# Replacements in a nanobody designed against zebrafish Protogenin A

The target was an Ig-like domain of Protogenin A from Danio rerio.

Target sequence: STFTQQPASIIVMEGSVARFTCKITATPPPIITWEFNRVTLPLATERITVLPSGVLQIQGVEQRDAGSYRCVAANIVSRRRSTEATLT

Starting nanobody, numbered sequentially rather than by an antibody scheme: QLQLVESGGGLVQAGGSLRLSCTASGSAIAMGWFRQGPGKEREFVASIELISGSTYYADSVKGRFTISRDNAKNTLYLQMNSLKSEDTAVYYCAALGFHPGTDIHHHWGKGTRVTVSS

Computed backbone of the complex, before any changes:
Amino acid sequence: STFTQQPASIIVMEGSVARFTCKITATPPPIITWEFNRVTLPLATERITVLPSGVLQIQGVEQRDAGSYRCVAANIVSRRRSTEATLT
Amino acid sequence: QLQLVESGGGLVQAGGSLRLSCTASGSAIAMGWFRQGPGKEREFVASIELISGSTYYADSVKGRFTISRDNAKNTLYLQMNSLKSEDTAVYYCAALGFHPGTDIHHHWGKGTRVTVSS
Repeated sequence: STFTQQPASIIVMEGSVARFTCKITATPPPIITWEFNRVTLPLATERITVLPSGVLQIQGVEQRDAGSYRCVAANIVSRRRSTEATLT
Repeated sequence: QLQLVESGGGLVQAGGSLRLSCTASGSAIAMGWFRQGPGKEREFVASIELISGSTYYADSVKGRFTISRDNAKNTLYLQMNSLKSEDTAVYYCAALGFHPGTDIHHHWGKGTRVTVSS
């Protein structure tokens, strides 16, 4: 399995919506989770959601959300981490 | 730590059926079965996502094997029908653990042997 799309760094305005995407081809299809500054994020909070597609969505972006993000793709066989992407 | 205990392996004639069980000591977000045949690499057989209920099968077992779960007993099953000699393998239960604030990690059982005779 390899990533077919790495997350890309983004610049967003405070209060707007930020989205990070990664894609990977694997069998079985992987579960996508995300790390912020190398700490695993929950799948959902009031502002932060990992969508069923694996997209990380951050609503109402705040200064504290700035930092490094990477996705973690895991299925029953393996776990792989993407390259890091920044939110500024 | 999540513990996985397989049972149900044994000797069965080709065309027969067998049901494997795997009891987990804790929770996971996905569980599945792998097998390793003589002289072969370990291969994926089937998995189930425990929240969505979505199931996935290797092409070699589609239509013959069924994965299922009993939530009350925290037990994963693999119903194997129309068994073939190429299904001979050690079958391993696997689970994918996830907790907020910690890493995703894998857990493996010790395996149960299935031998399909002609």

All structures and binding effects here were computed, and only experiments could confirm them.

## 1. Ile29→Val and Ala95→Val

Binder Ile29, in the first binding loop (CDR1), rested against target Ile31, while Ala95, at the base of CDR3, grazed target Ile76. The predicted verdict on these replacements was neutral for binding, so the starting design remained the parent sequence.

Both valines kept those contacts, and binder Asp103 gained a hydrogen bond to target Thr40. Both sites apparently tolerated modest changes in nonpolar size.

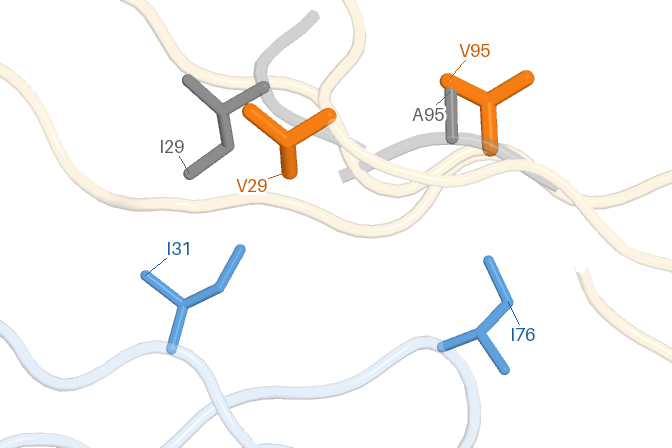
Ile29→Val and Ala95→Val, with old side chains gray, new ones orange, and target Ile31 and Ile76 blue. These views use one predicted model apiece and draw its polar contacts as dashes; only those that persist from model to model count as bonds in the text.

## 2. Phe98→Thr and His106→Phe

In CDR3, Phe98 lay against target Thr33, Thr40 and Leu43. Binder His106 hydrogen-bonded to the backbone of target Asn75 and Ile76 and contacted Ile76 and Ser78. With both replaced, predicted binding moved downward.

The variant could not be placed reliably on the target. Phenylalanine lacks histidine's hydrogen-bonding nitrogens, and threonine covers less surface than an aromatic ring, so either loss may have mattered.

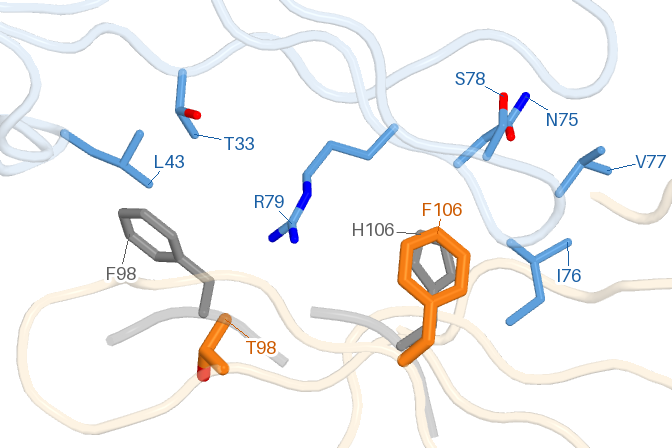
His106→Phe and Phe98→Thr with target Thr33, Leu43, Asn75, Ile76 and Ser78.

## 3. Gly32→Ile

Binder Gly32, just after CDR1, only brushed target Ile76. With isoleucine there, affinity was expected to fall sharply.

No dependable bound structure emerged. Glycine has no side chain, so a bulky branched one probably crowded either the target's Ile76 loop or the nanobody's own residues.

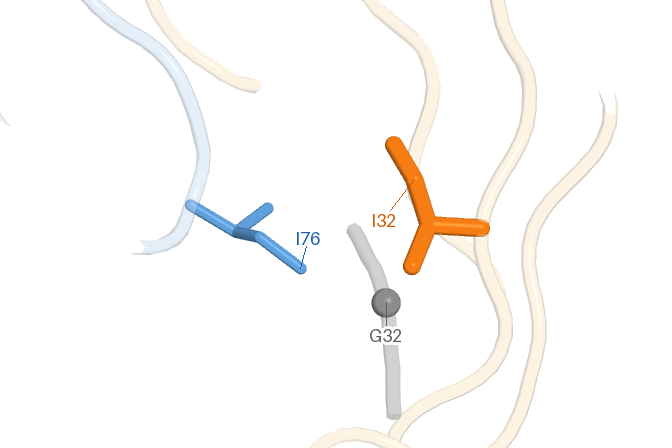
Gly32→Ile with target Ile76.

## 4. Ser47→Ile, Glu49→Leu and Phe98→Ala

Around CDR2, Ser47 met target Ile76 and Glu49 skimmed target Pro29 and Ile31. Binder Phe98 covered target Thr33, Thr40 and Leu43. This variant was predicted to leave the nanobody far less able to bind.

Its contacts were uncertain. Crowding beside target Ile76 and loss of the aromatic ring were both plausible causes, but could not be separated.

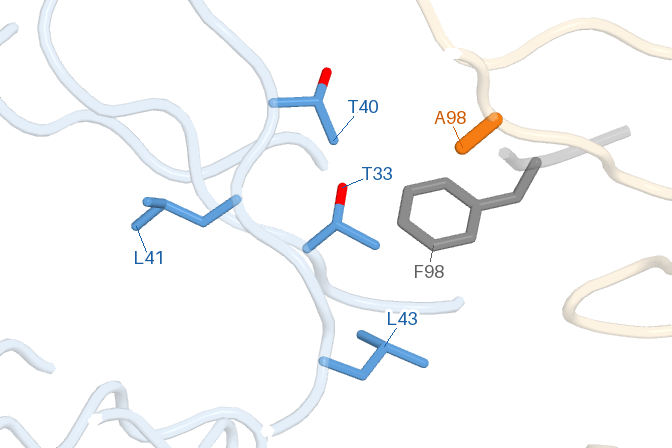
Phe98→Ala with target Thr33, Thr40, Leu41 and Leu43.

## 5. Tyr56→Gln and Leu96→Asn

Binder Tyr56, just beyond CDR2, leaned on target Pro28 and Pro29, and Leu96 in CDR3 sat against target Ala74 and Asn75. The model estimated that these replacements greatly diminished binding.

The binding geometry was unresolved. Aromatic rings pack well against prolines, and leucine against alanine, so polar amides were probably poor substitutes at one or both sites.

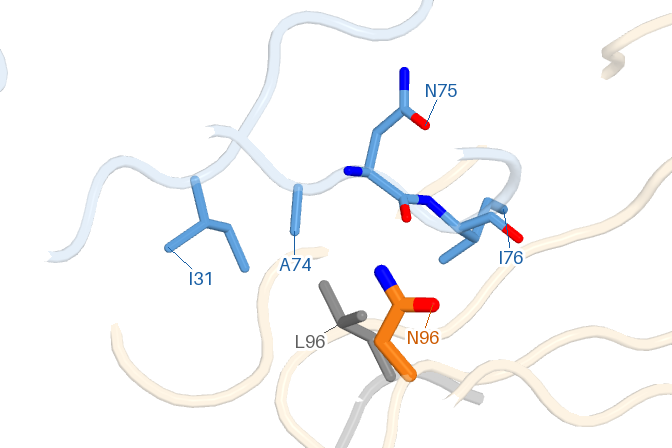
Leu96→Asn with target Ile31, Ala74, Asn75 and Ile76.

## 6. Tyr56→Val and Leu96→Phe

The same binder positions, facing the target's prolines and its Ala74 and Asn75, received nonpolar replacements. The variant lost predicted affinity.

It too lacked a reliable placement. Hydrophobicity alone seemed insufficient: valine may have been too short, or phenylalanine the wrong shape.

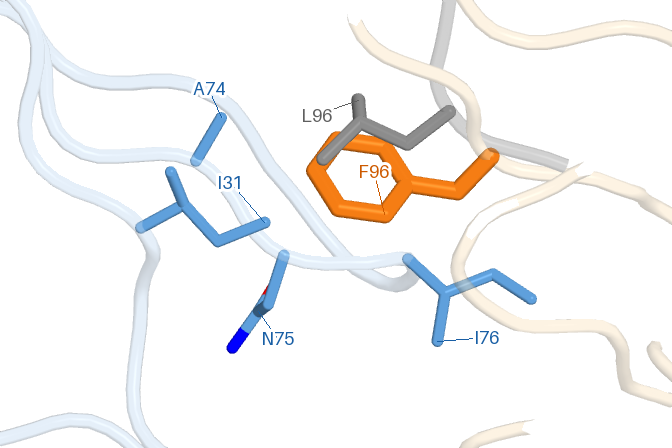
Leu96→Phe with target Ile31, Ala74, Asn75 and Ile76.

## 7. Ile29→Lys, Asp103→His and Ile104→Glu

Binder Ile29 contacted target Ile31. In CDR3, Asp103 formed salt bridges with target Arg79 and Arg81, near the like-charged Glu35. Binder Ile104 nestled against target Thr33, Ala74 and Arg79, with a backbone hydrogen bond to Arg79. The computed verdict was destabilizing for binding.

New contacts could not be assigned. Placing glutamate's charge in a packing site may have been costly, although the other replacements could have contributed.

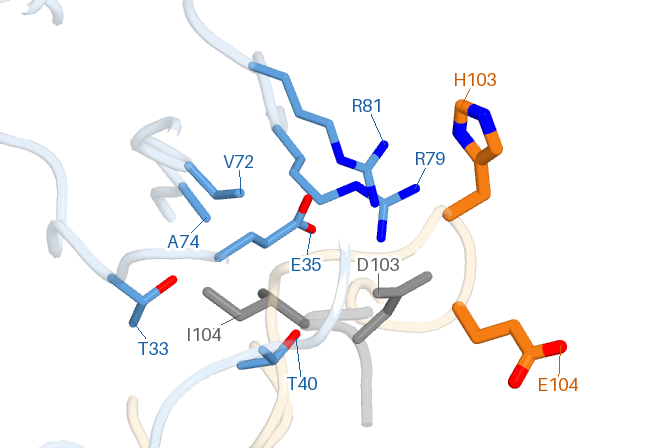
Ile104→Glu and Asp103→His, laid onto the earlier design's pose, with target Thr33, Glu35, Ala74, Arg79 and Arg81.

## 8. Gly32→Ser

Serine replaced binder Gly32, which lay just within reach of target Ile76. The predicted direction for binding was steeply downward.

No trustworthy complex resulted. Since small, polar serine fared much as isoleucine had, this position probably required glycine's minimal size or its backbone freedom.

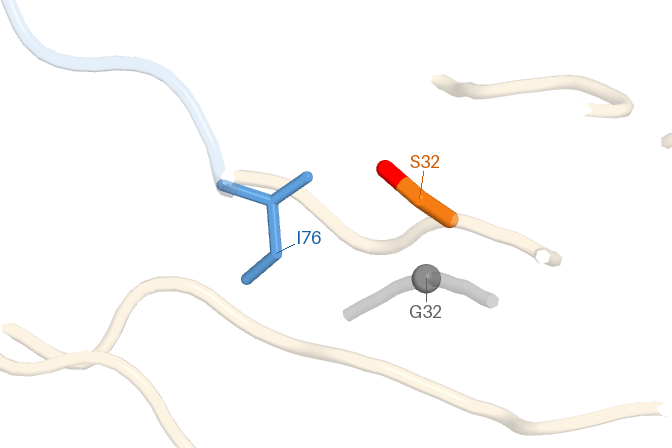
Gly32→Ser with target Ile76.

## 9. His105→Ala

Binder His105, in CDR3, had no consistent contact with the target. With alanine there, affinity was expected to increase, and this variant became the parent sequence.

Ala105 only grazed target Arg79. Binder Asp103 gained a hydrogen bond to target Thr40, while binder Thr102 lost its backbone bond to that residue. Binder Phe44 and Phe98 lost packing against target Pro28 and Thr33, respectively. The loop may have settled differently, but these contacts did not clearly explain the gain.

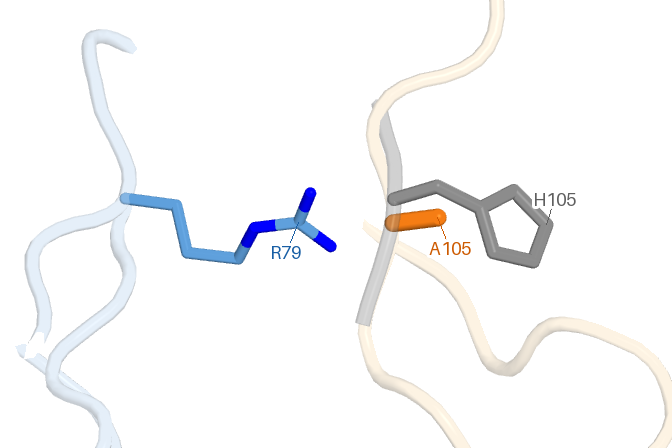
His105→Ala with target Arg79.

## 10. Asp103→Leu

In the new parent sequence, Asp103 hydrogen-bonded to target Thr40. The leucine variant was predicted to be much less able to bind.

Its position on the target was uncertain. Leucine could not supply that side-chain bond, but its branched nonpolar bulk may have been the greater problem.

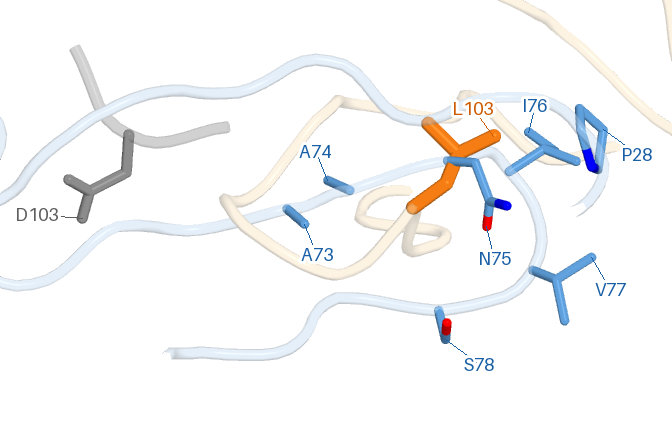
Asp103→Leu, laid onto the earlier design's pose, with target Pro28 and Ala73 through Ser78.

## 11. Ala30→Phe, Ala94→Leu and His106→Gly

Binder Ala30 and Ala94 lightly touched target Ile76, while His106 hydrogen-bonded to the backbone of target Asn75 and Ile76. By the model's estimate, the replacements severely weakened binding.

No clear bound arrangement appeared. Larger side chains may have obstructed target Ile76, while glycine removed the ring that had held its backbone.

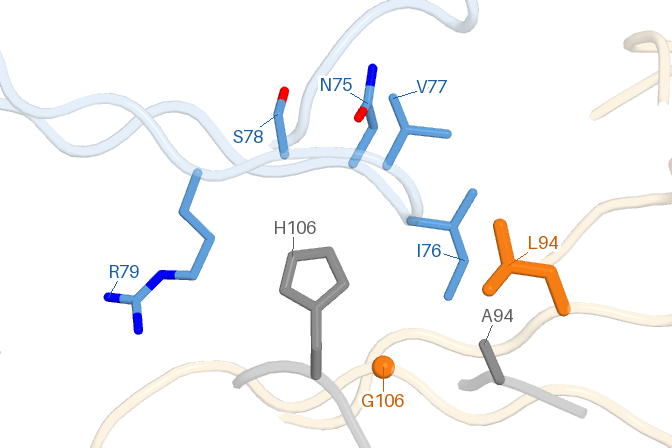
His106→Gly and Ala94→Leu with target Asn75 through Arg79.

## 12. Ile29→Arg, Leu96→Val and His106→Trp

Binder Ile29 met target Ile31, Leu96 met target Ala74 and Asn75, and His106 engaged target Asn75, Ile76 and Ser78. The variant lost affinity in the prediction.

Arg29 still contacted target Ile31, as binder Phe98 now did, and Val96 shifted to target Ile76. Trp106 kept the hydrogen bonds and spread onto target Ala74, Asn75 and Arg79. This broader contact perhaps failed to compensate for leucine's lost packing, or for a positive charge beside nonpolar surface.

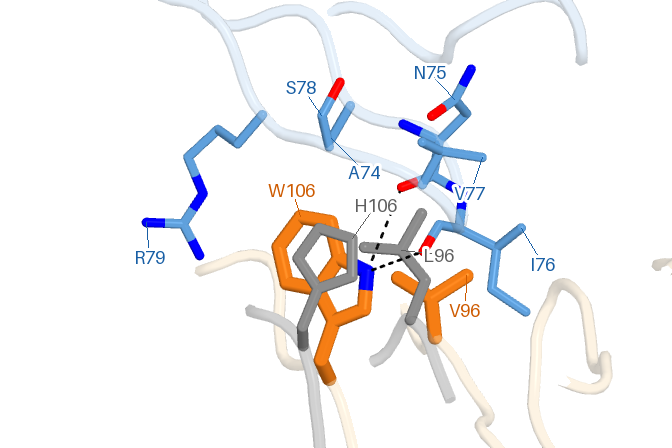
His106→Trp and Leu96→Val with target Ala74 through Arg79.

## 13. Glu49→Tyr and Leu96→Phe

Binder Glu49 skimmed target Pro28 and Pro29, and Leu96 rested on target Ala74 and Asn75. The pair of replacements was computed to be destabilizing for binding.

Tyr49 packed against target Pro28 and Ile31 and hydrogen-bonded to the Pro29 backbone. Phe96 additionally reached target Ile31 and Ile76. However, binder Ile104 and His106 lost packing against target Thr33 and Ser78, respectively, suggesting that the added rings disturbed the fit of CDR3.

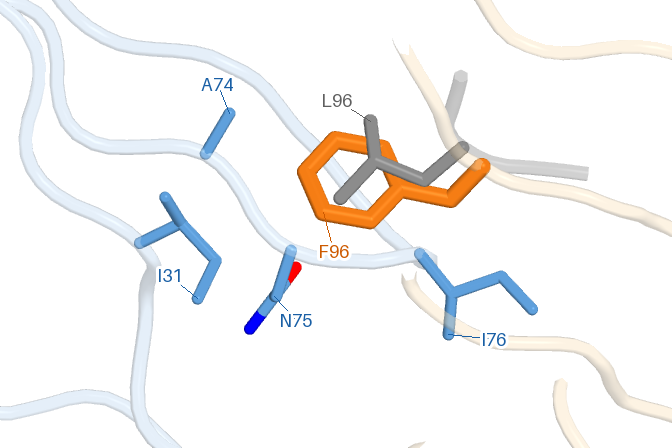
Leu96→Phe with target Ile31, Ala74, Asn75 and Ile76.

## 14. Ala30→Ser and Gly97→Ala

Ala30 in CDR1 brushed target Ile76, while Gly97 in CDR3 made no lasting target contact. Predicted binding moved upward, and both replacements entered the parent sequence.

Their contacts were unchanged and offered no explanation. Alanine may have stiffened the loop, but neither replacement was tested alone.

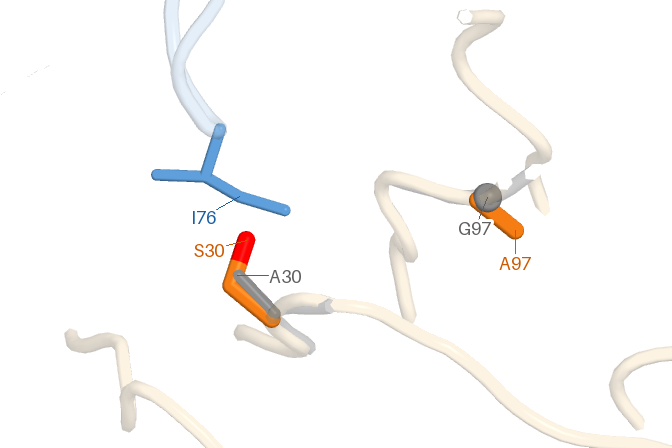
Ala30→Ser and Gly97→Ala with target Ile76.

## 15. Tyr56→Val, Ala95→Ile and Gly101→Ser

Binder Tyr56 now lay against target Thr27 and Pro28, while Ala95 and Gly101 grazed target Ile76 and Thr40, respectively. With these replacements, affinity was expected to drop substantially.

The modelled complex was unreliable. Every variant lacking Tyr56 had fared worse, suggesting that its ring mattered, although crowding at binder position 95 or lost flexibility at 101 was also possible.

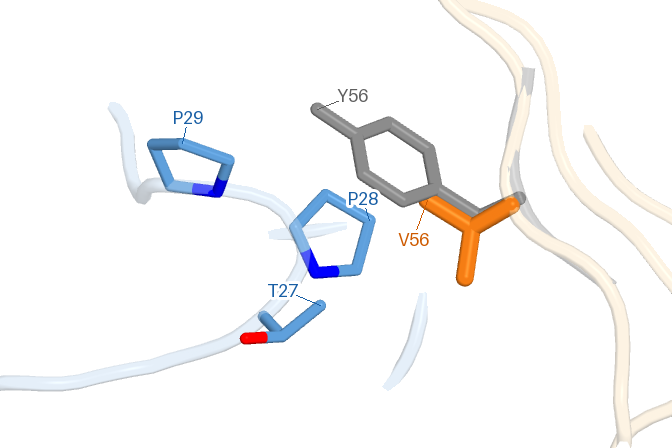
Tyr56→Val, laid onto the earlier design's pose, with target Thr27, Pro28 and Pro29.

## 16. Thr102→Gly, Asp103→Ala and Ile104→Leu

Binder Thr102 skimmed target Thr40 and Leu41, and Asp103 hydrogen-bonded to target Thr40. Binder Ile104 contacted target Ile31, Thr33 and Ala74, with a backbone bond to Arg79. This variant was predicted to leave the nanobody better able to bind, and became the parent sequence.

Gly102 brushed target Thr40, and Ala103 packed against it. Leu104 lost target Thr33 but kept the other interactions. Aspartate was therefore dispensable in this setting, and smaller residues may have let the loop fit more comfortably.

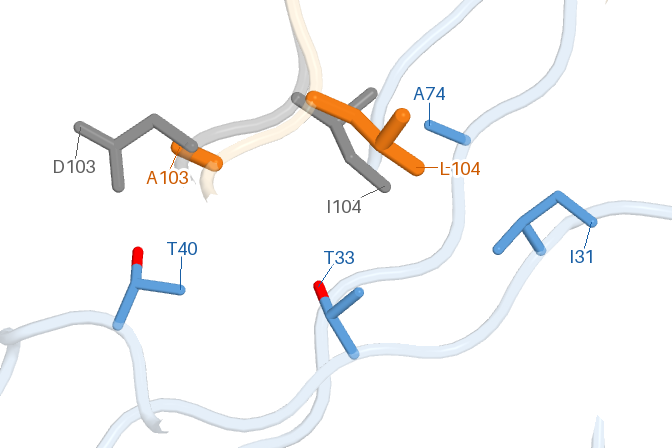
Ile104→Leu and Asp103→Ala with target Ile31, Thr33, Thr40 and Ala74.

## 17. Ile29→Thr, Ser54→Arg and His99→Glu

Binder Ile29 rested on target Ile31, whereas Ser54 in CDR2 and His99 in CDR3 had no persistent target contacts. The model estimated that the replacements boosted binding, and all three were kept.

Thr29, branched like isoleucine, preserved the packing, while Arg54 and Glu99 found no steady partners on the target. The contacts left the improvement unexplained.

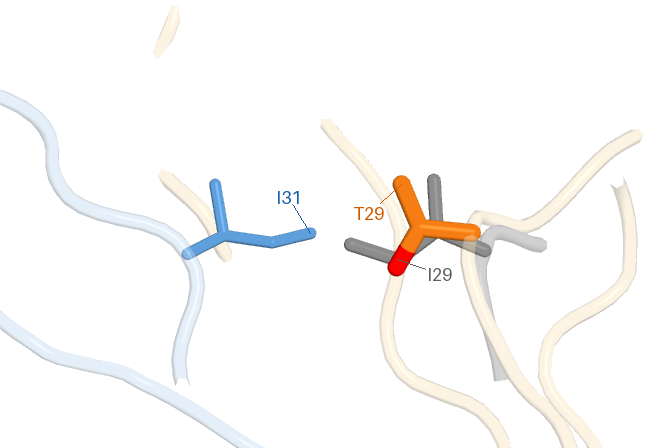
Ile29→Thr with target Ile31.

## The final design and what the predictions favored

Variant 17 was the best design overall, with a confidently modelled interface and far better predicted binding than the start. It carried Ile29→Thr, Ala30→Ser, Ser54→Arg, Gly97→Ala, His99→Glu, Thr102→Gly, Asp103→Ala, Ile104→Leu and His105→Ala.

Final sequence: QLQLVESGGGLVQAGGSLRLSCTASGSATSMGWFRQGPGKEREFVASIELISGRTYYADSVKGRFTISRDNAKNTLYLQMNSLKSEDTAVYYCAALAFEPGGALAHHWGKGTRVTVSS

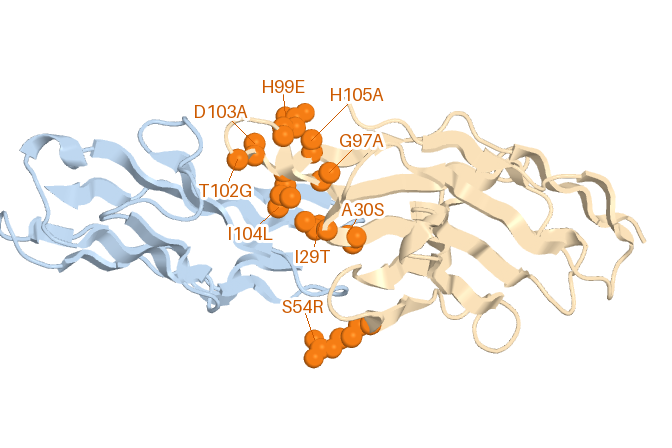
The final complex, with the target pale blue, the binder pale orange, and side chains differing from the start as orange spheres.

The predictions favored a close, largely nonpolar fit around target Ile76 and Val77. Binder Phe34 and Phe44 covered both, Ser47 met Ile76, and His106 supplied a ring able to hydrogen-bond to the target backbone. Aliphatic side chains suited target Ala74: leucine at binder position 96, and leucine or isoleucine at 104, with its backbone bond to target Arg79.

Around that center, the favored designs kept aromatic Tyr56 against the target's prolines and Phe98 against target Leu43. Binder position 29 accepted isoleucine, valine or threonine against target Ile31, and small residues suited binder positions 102, 103 and 105.

The clearest things to avoid, each tested alone, were replacing binder Gly32 and putting leucine at 103. Combined replacements also argued, less directly, against removing the contacting rings, changing Leu96, or putting a charge at 104. Variants with larger aromatic side chains gained contacts in places, but those contacts did not bring better predicted binding.